# Side-chain changes in a nanobody designed against WtpC

WtpC is the ATP-binding protein of a molybdate/tungstate import system. The site considered here is a largely helical surface with adjoining loops, and the binder is a nanobody (VHH).

Target sequence: MLRVENVTHRYQVGEVVVEALRDVNLEVRKSEFFTIIGPSGCGKSTLLNIIAGLIRPTAGRVFVNGTEVTRPLPGMMAYVFQQPLLLPWRTVLDNVAFGLEMMGVEKRERIKRAKEMLQLVGLQGFEKMYPSELSGGMQQRVSIARALAVNPSILLMDEPFGALDEQTRLQLGIELTKIWMLTKKTIVFVTHSLSEAALLSDRIAVMCARPGRVIDVLEVDADRPRDPESPEVQRVRSRLWDLLRNAAKVTA

Starting nanobody: QVQLVESGGGLVQAGGSLRLSCAASGSSISNAIMGWYRQAPGKQRELVATILSLGTAYYADSVKGRFTISRDNAKNTVYLQMNSLKPEDTAVYYCRHDRMTPQGSTGYWGQGTQVTVSS

The predicted pose of the binder on its target:
């Protein structure tokens, strides 16, 4: 599905070269929940933007279904940001339908699809409300529904729960697992939370910083749905902790 | 409370067809996500197909193009048309009813119906 091949990205400011990413190689399978975890400044968001075609890497290439990504590919990807970025003057329904409207989808069909995506995220019946009437967690559910509505081949998520309190993050993580189990979307999920990575993922790429590079890829054997308190999930968290702690020693 | 009763299973030759039915009672399926899962002996229960309230369907890759999920809200029933059956499709098939809300989700299982595909 997705292949990141030998991606290096550098910024040059005058005579100073900052290497954000060095020789990053990743493969994401179809219908896989793939997580990238690492410390702040390790280039996770830069990598996600390169995958999305928003940034052209200094070296290397990205392929989606064999097609090289050199710019954003319409309908191929949808991006969920940490902030929901909802249009406050539009209803919940109209926010979810926005991407379909921009693609020229007929009104009856785009409304039907938007209602179904709202059902998936647990907001059936909230169509006529406005973003100001929703909790932060509900706003993020709308953002996820909006991304799903355009039926992307890959769903990119950049710390999508990072602005939310711990209980809400846990609840949305459990709900995202259910959405994934029903839809089997290919997801690339960026987080710094060990708990989210262990709860959600099929595989986890662990990155270290300065420069950003992949130091290991873990497989998660735990069956879905997962209990965040189960020994299996806790064992994955412990393995991630050890890898990230060792990654910090290597970069120092 | 929702009760689900599956029917239509049985023994069929490879390449054959079966149509499973799931009759719901206790509540309407109109606002529910309905699905079919299957479990072969010694294996985990796996998703086969899901259908949203307005008809959008999702399929496991292993059954795509061979199976079709449908719903009849007036009869409160969900169907799985299974064509080009393979021995690998042998399993107990379960109907599932899901309702998603901001506070969480509720789900109900049927008791299952056996499908056996002979080579």
């Amino acid at each position: 599905m997705l292949r990141v091949e030998n991606v290096t990205h550098r910024y040059q400011v005058g005579e100073v070269v900052v290497e954000a990413l060095r020789d990053v190689n990743l493969e994401v399978r179809k219908s896989e929940f793939f997580t990238i975890i690492g410390p702040s400044g390790c280039g996770k968001s830069t990598l996600l933007n390169i995958i999305a075609g928003l940034i052209r890497p200094t070296a290397g290439r990205v392929f989606v279904n064999g097609t090289e990504v050199t710019r954003p590919l319409p309908g191929m990807m949808a991006y969920v940001f940490q902030q929901p970025l909802l249009l406050p003057w539009r209803t919940v329904l109209d926010n979810v339908a926005f991407g379909l409207e921009m693609m020229g989808v007929e009104k009856r069909e785009r409304i039907k699809r938007a209602k179904e995506m709202l059902q998936l995220v647990g907001l059936q019946g909230f169509e006529k409300m406005y973003p100001s009437e929703l909790s932060g967690g509900m706003q993020q559910r709308v953002s996820i529904a909006r991304a799903l509505a355009v039926n992307p081949s890959i769903l990119l998520m950049d710390e999508p729960f990072g602005a939310l309190d711990e209980q809400t993050r846990l609840q949305l993580g459990i709900e995202l697992t259910k959405i994934w189990m029903l839809t089997k979307k290919t997801i690339v999920f960026v987080t710094h939370s060990l708990s989210e990575a262990a709860l959600l993922s099929d595989r986890i790429a662990v990155m270290c910083a300065r420069p950003g590079r992949v130091i290991d890829v873990l497989e998660v054997d735990a069956d879905r749905p997962r209990d965040p308190e189960s020994p299996e999930v806790q064992r994955v968290r412990s393995r991630l902790w050890d890898l990230l702690r060792n990654a910090a020693k290597v970069t120092a | 409370q929702v009760q689900l009763v599956e029917s239509g299973g049985g023994l069929v030759q490879a390449g054959g067809s079966l149509r499973l039915s799931c009759a719901a009672s206790g509540s309407s399926i109109s606002n529910a996500i309905m699905g079919w899962y299957r479990q072969a002996p010694g294996k985990q229960r796996e998703l086969v197909a899901t259908i949203l309230s307005l008809g959008t369907a999702y399929y496991a890759d292993s059954v795509k193009g061979r199976f079709t999920i449908s719903r009849d809200n007036a009869k409160n029933t969900v169907y799985l048309q299974m064509n080009s059956l393979k021995p690998e499709d042998t399993a107990v098939y379960y109907c599932r009813h899901d309702r998603m809300t901001p506070q969480g989700s509720t789900g109900y299982w049927g008791q299952g119906t056996q499908v056996t595909v002979s080579s």

Residues are numbered sequentially along each chain, not by an antibody scheme. All structures and effects described here come from computation, not experiment.

The site includes the target's helical stretches from Lys112 to Leu120 and from Gln171 to Thr183. The binder's CDR1 and CDR2 lie along the first, CDR3 reaches the second, and several residues converge on target Leu182. Each round mutates the parent, meaning the best design so far.

## Contacts with Gln119, Leu182 and Lys178

Round 1 combines Ser53→Thr in CDR2 with Thr101→Ile in CDR3. Ser53 hydrogen-bonds to target Gln119 through both backbone and side chain, while Thr101 only grazes target Gly122 and Arg141. Compared with the parent, the variant shows a large predicted loss of affinity and is dropped. Thr53 rests against Gln119 without hydrogen bonding, and Ile101 remains peripheral. The lost bonds are a plausible cause, although the two mutations cannot be separated.

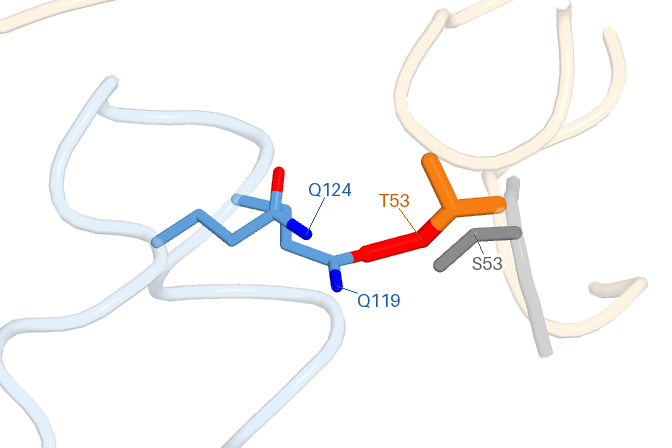
Ser53→Thr beside target Gln119 and Gln124, with the old side chain gray, the new one orange and target residues blue. In every panel, a dashed line is a polar contact in that particular model; a bond that most other predictions lack is treated as absent in the text.

Round 2 introduces Asp98→Val in CDR3, where the aspartate scarcely reaches target Leu182. Affinity is estimated to be higher than the parent's, and the variant becomes the new parent. Val98 packs against Leu182, and binder Thr50 gains a hydrogen bond to that leucine's backbone, although binder Leu47 loses its contact there. A small hydrocarbon probably suits this nonpolar neighbor better than a carboxylate, which is costly to shield from water.

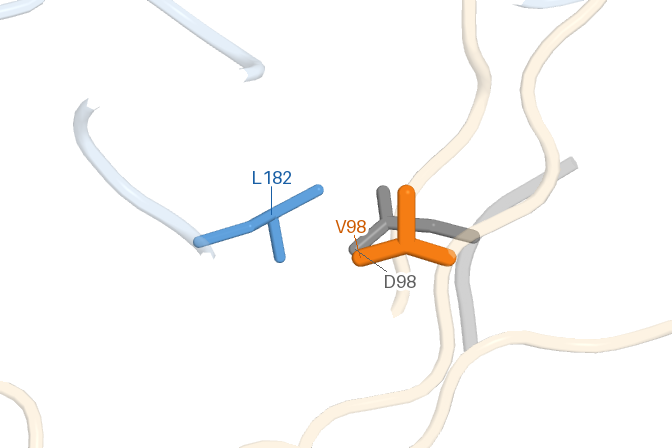
Asp98→Val beside target Leu182.

Round 3 tests Ser105→Thr, at a CDR3 serine that hydrogen-bonds to target Lys178. The interface is predicted to weaken, so serine stays. Thr105 keeps that bond, packs against the lysine and adds a hydrogen bond to target Glu175. These contacts do not explain the loss.

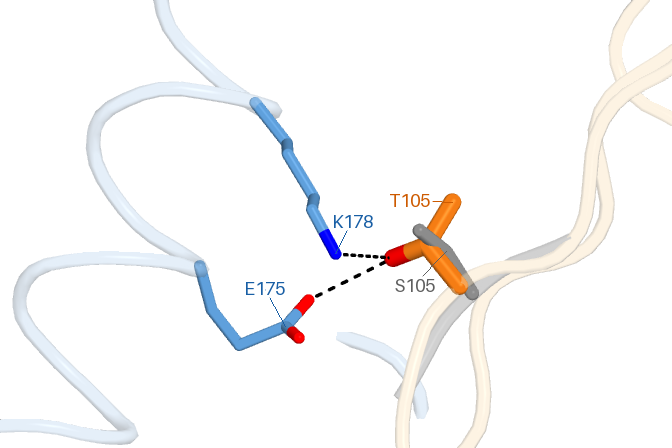
Ser105→Thr with target Glu175 and Lys178.

Round 4 makes Thr50→Ile in CDR2. The threonine both packs against target Leu182 and hydrogen-bonds to its backbone. The result is likely a much poorer binder than the parent and is set aside. Isoleucine preserves the packing but has no hydroxyl, which may leave a polar backbone group covered without a partner.

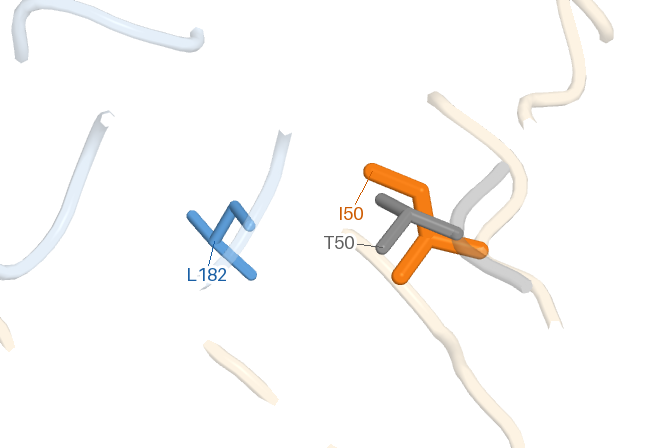
Thr50→Ile beside target Leu182.

## CDR1 and CDR3 around Gln119 and Leu120

Round 5 introduces Ala32→Ser in CDR1, where alanine makes only glancing contact with target Gln119. The variant is predicted to be about as able to bind as the parent, which is retained. Ser32 is equally marginal, and its hydroxyl apparently finds no useful partner.

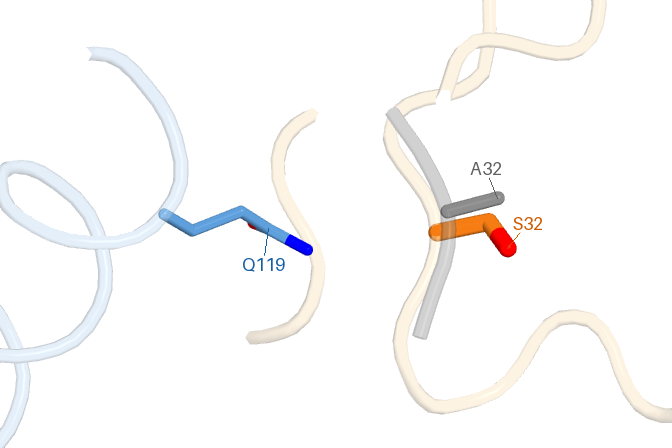
Ala32→Ser near target Gln119.

Round 6 tests Met100→Leu in CDR3. The methionine lightly brushes target Gln119, Leu120 and Gly122 on one side and Glu175, Lys178, Ile179 and Leu182 on the other. Relative to the parent, the modelled affinity falls sharply, and methionine is kept. Leu100 packs against Leu120 alone. A long, flexible chain may fill the space between the helices in a way that branched leucine cannot, so individually faint contacts could matter together.

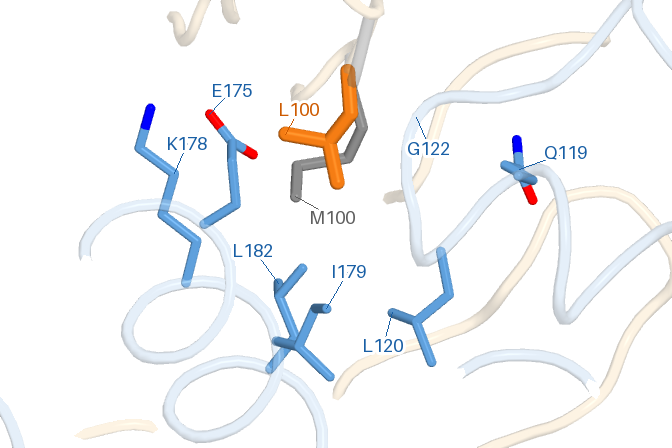
Met100→Leu among target Gln119, Leu120, Gly122, Glu175, Lys178, Ile179 and Leu182.

Round 7 shortens a CDR1 side chain with Ile33→Val. The isoleucine lies against target Gln119, Leu120 and Leu182. Estimated affinity is lower than the parent's, and the mutation is discarded. Valine no longer reaches Leu120. Binder Met100 now packs there, but this apparently does not make up for the missing carbon.

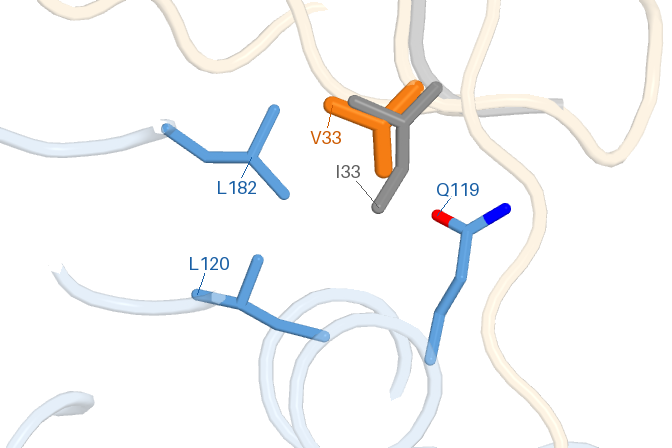
Ile33→Val with target Gln119, Leu120 and Leu182.

## CDR2 from Thr183 to Lys112

Round 8 pairs Thr50→Ile with Tyr58→Thr. In the parent, Thr50 bonds to the backbone of target Leu182 and Tyr58 rests on target Thr183. The interface is expected to become weaker, and the parent stands. Ile50 again lacks the hydrogen bond, and Thr58 makes no lasting contact. The loss is smaller than with Thr50→Ile alone, so it cannot be taken as evidence that position 58 needs a ring.

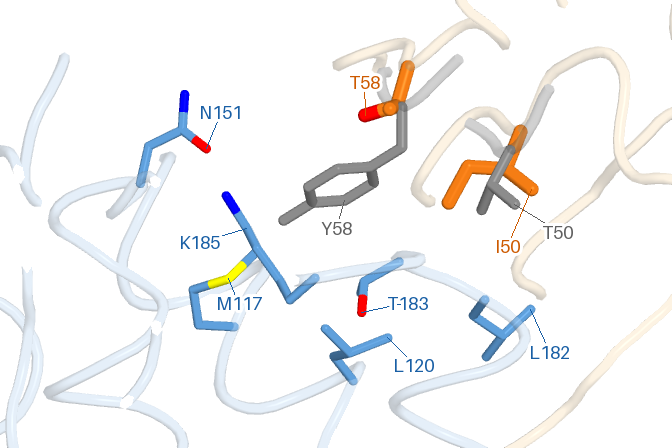
Tyr58→Thr and Thr50→Ile, with target residues including Leu182, Thr183 and Lys185.

Round 9 combines Asn31→Asp in CDR1 with Tyr58→Phe. The backbone of Asn31 hydrogen-bonds to target Gln119, and Tyr58 packs against target Thr183. This is likely a better binder than the parent, and both mutations are carried forward. Asp31 and Phe58 make the same contacts as their predecessors. A change in charge or the removal of an unneeded hydroxyl might help, but the contacts offer no explanation and neither mutation can be credited alone.

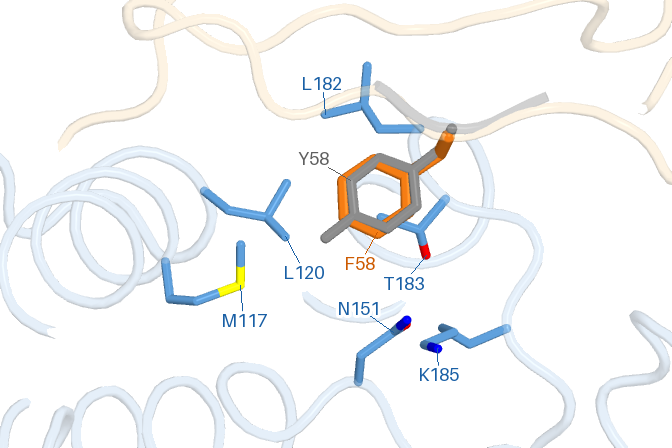
Tyr58→Phe, with target residues including Leu182, Thr183 and Lys185.

Round 10 brings together Leu54→Tyr and Phe58→His. Leu54 packs against target Lys112 and Glu116 and bonds to both through its backbone, while Phe58 lies on target Thr183. The pair is predicted to leave the nanobody far less able to bind and is rejected. No reliable binding arrangement emerges. The bulkier tyrosine, the more polar histidine or both could be responsible.

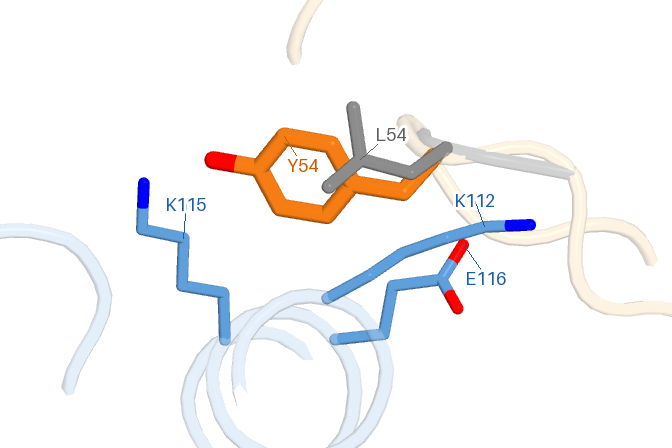
Leu54→Tyr, with the variant overlaid on the parent's pose beside target Lys112, Lys115 and Glu116.

## The Gln171 and Gln124 regions

Round 11 tests Gln103→Arg, at a CDR3 residue that just skims target Gln171. The variant shows essentially no change in predicted affinity and is not adopted. Arg103 is similarly detached, suggesting that this side chain contributes little to the interface.

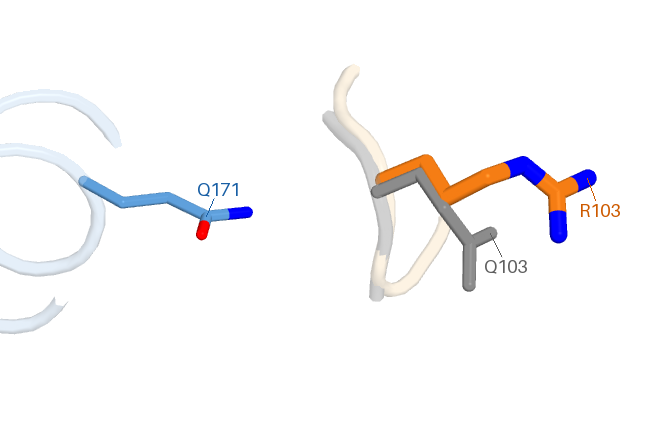
Gln103→Arg near target Gln171.

Round 12 introduces Ser53→Lys, replacing the serine whose backbone and hydroxyl both bond to target Gln119. Estimated affinity exceeds the parent's, making this variant the new parent. Lys53 gives up the side-chain bond to Gln119 but retains the backbone one, packs along target Lys115, Gln119 and Gln124, and hydrogen-bonds to Gln124. The backbones of binder Asp31 and Ala32 also gain bonds to Gln124 and Gln119, respectively. Lysine probably helps by laying its aliphatic stem across the surface while its amine reaches a polar partner.

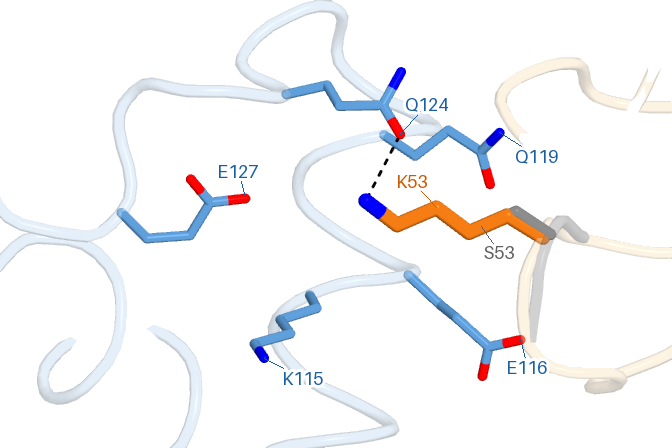
Ser53→Lys with target Lys115, Glu116, Gln119, Gln124 and Glu127.

Round 13 makes Gly104→Ile in CDR3, where glycine sits loosely against target Gln171 and Glu175. A weaker interface is predicted, so glycine remains. Ile104 finds no consistent contact, and neighboring Ser105 loses its hydrogen bond to target Lys178. The loop may depend on the backbone freedom of glycine.

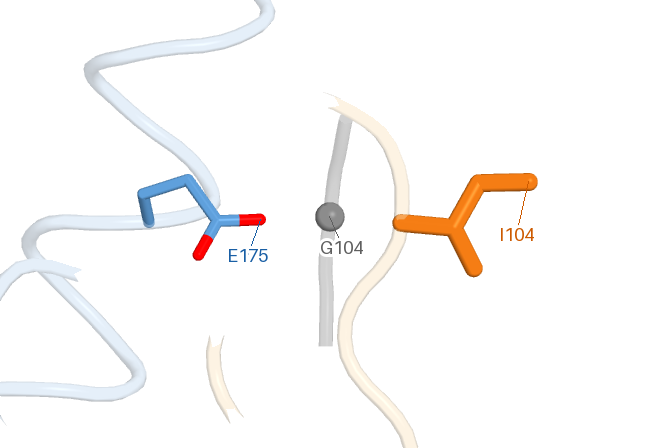
Gly104→Ile near target Glu175.

## Along Glu116 and Gln119

Round 14 combines Leu52→Ile in CDR2 with Thr101→Leu. Leu52 packs against target Glu116, while Thr101 lies at the fringe of target Gly122 and Arg141. The combination is likely a much poorer binder and is not kept. Ile52 still meets Glu116, and Leu101 gains a backbone bond to Arg141. However, the bonds recently acquired by binder Asp31 and Ala32 disappear, as does the packing of Lys53 on target Lys115. Branching close to the backbone at position 52 may disturb these neighbors, though Leu101 could also contribute.

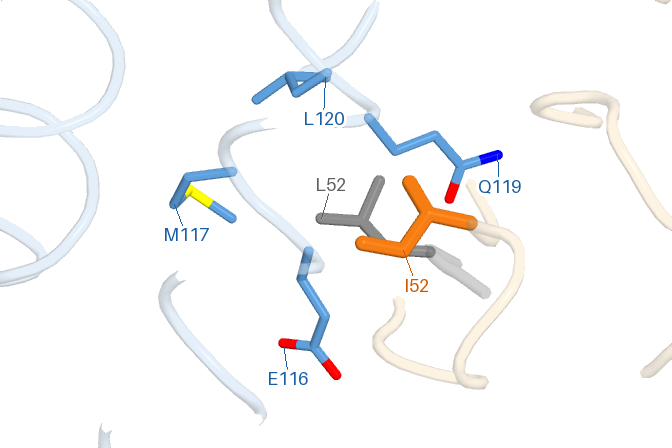
Leu52→Ile with target Glu116, Met117, Gln119 and Leu120.

Round 15 tests Leu52→Gly alone, removing the side chain that rests on target Glu116. The variant is expected to be far less able to bind, and leucine is retained. The complex can no longer be modelled with confidence. Leucine probably both supplies packing and holds CDR2 in shape, roles that flexible glycine cannot fill.

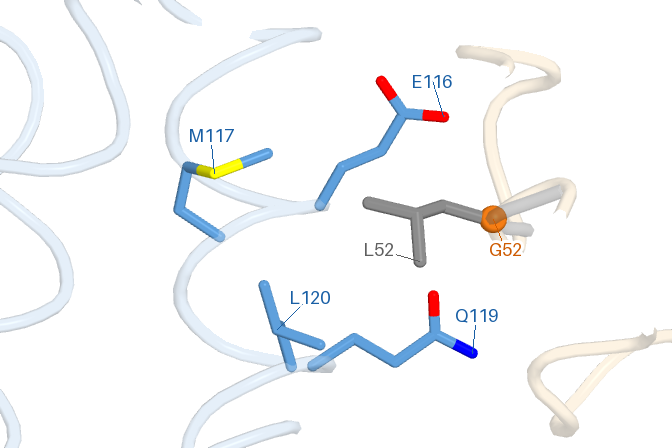
Leu52→Gly, with the variant overlaid on the parent's pose beside target Glu116, Met117, Gln119 and Leu120.

Round 16 introduces Asp31→Ser, at a residue whose backbone now bonds to target Gln119 and Gln124. Predicted affinity is about the same as the parent's, and aspartate stays. Ser31 preserves these bonds, suggesting that backbone placement matters more here than a negative charge.

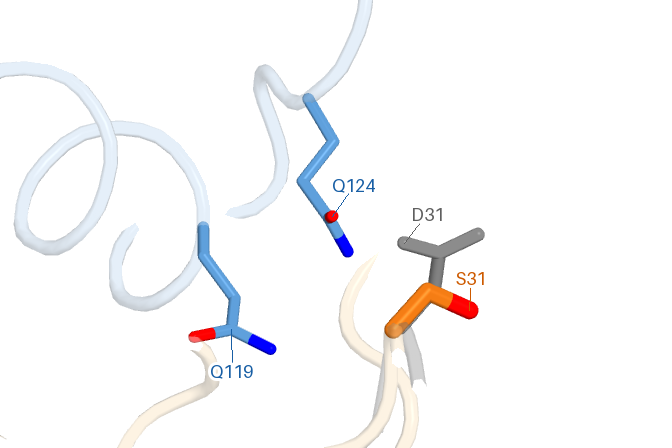
Asp31→Ser with target Gln119 and Gln124.

Round 17 pairs Thr50→Pro with Leu54→Ala. Thr50 packs and hydrogen-bonds at target Leu182, and Leu54 does so at target Lys112 and Glu116. Affinity is estimated to be far below the parent's, and the variant is dropped. The nanobody shifts position, neither new residue holds a stable contact, and the backbone bonds from binder Asp31 and Ala32 are lost. Proline may distort the strand while alanine removes packing, but their separate effects are unknown.

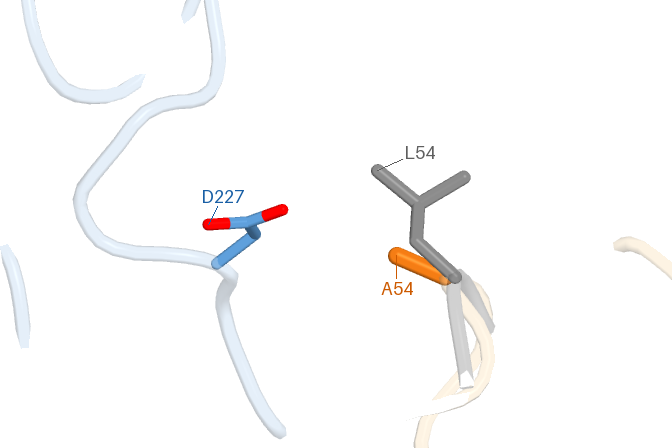
Leu54→Ala, with the parent overlaid on the variant's pose near target Asp227.

## The interface as a whole

The best design is that of round 12, carrying Asn31→Asp, Ser53→Lys, Tyr58→Phe and Asp98→Val. It is predicted to bind far better than the starting nanobody, with a confidently modelled interface.

Final nanobody: QVQLVESGGGLVQAGGSLRLSCAASGSSISDAIMGWYRQAPGKQRELVATILKLGTAFYADSVKGRFTISRDNAKNTVYLQMNSLKPEDTAVYYCRHVRMTPQGSTGYWGQGTQVTVSS

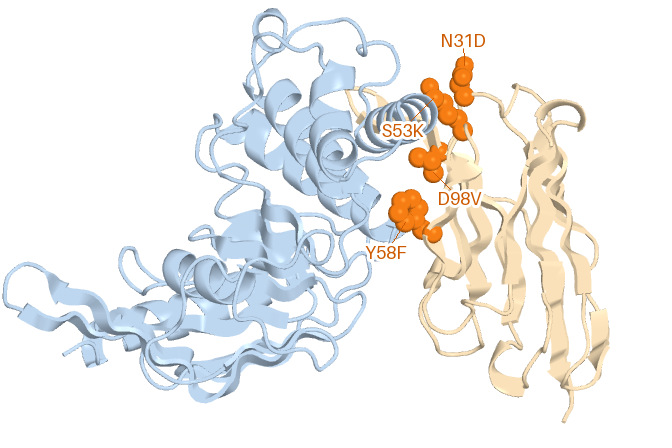
The final complex, with the target pale blue, the binder pale orange and side chains that differ from the start shown as orange spheres.

Around target Leu120 and Leu182, the predictions favor closely fitted nonpolar side chains: binder Ile33, Val98 and flexible Met100, together with Thr50, whose hydroxyl can bond to the target backbone. Phe58 lies beside them on target Thr183, although its individual contribution is unresolved.

Along target Lys112 to Gln124, they favor backbone hydrogen bonds from binder positions 31, 32 and 53 to 56, supported by Leu52, Leu54 and the long, polar-tipped Lys53. In CDR3, Pro102 contacts target Phe126, Arg141 and Gln171 throughout the retained designs' starting and final forms, and small residues are preferred at 104 and 105. Positions 31, 32 and 103 tolerate the polar replacements tried.

The predictions argue against a carboxylate at 98, loss of the hydroxyl at 50, shortening at 33, removal of the side chain at 52, and branched replacements at 100, 104 or 105.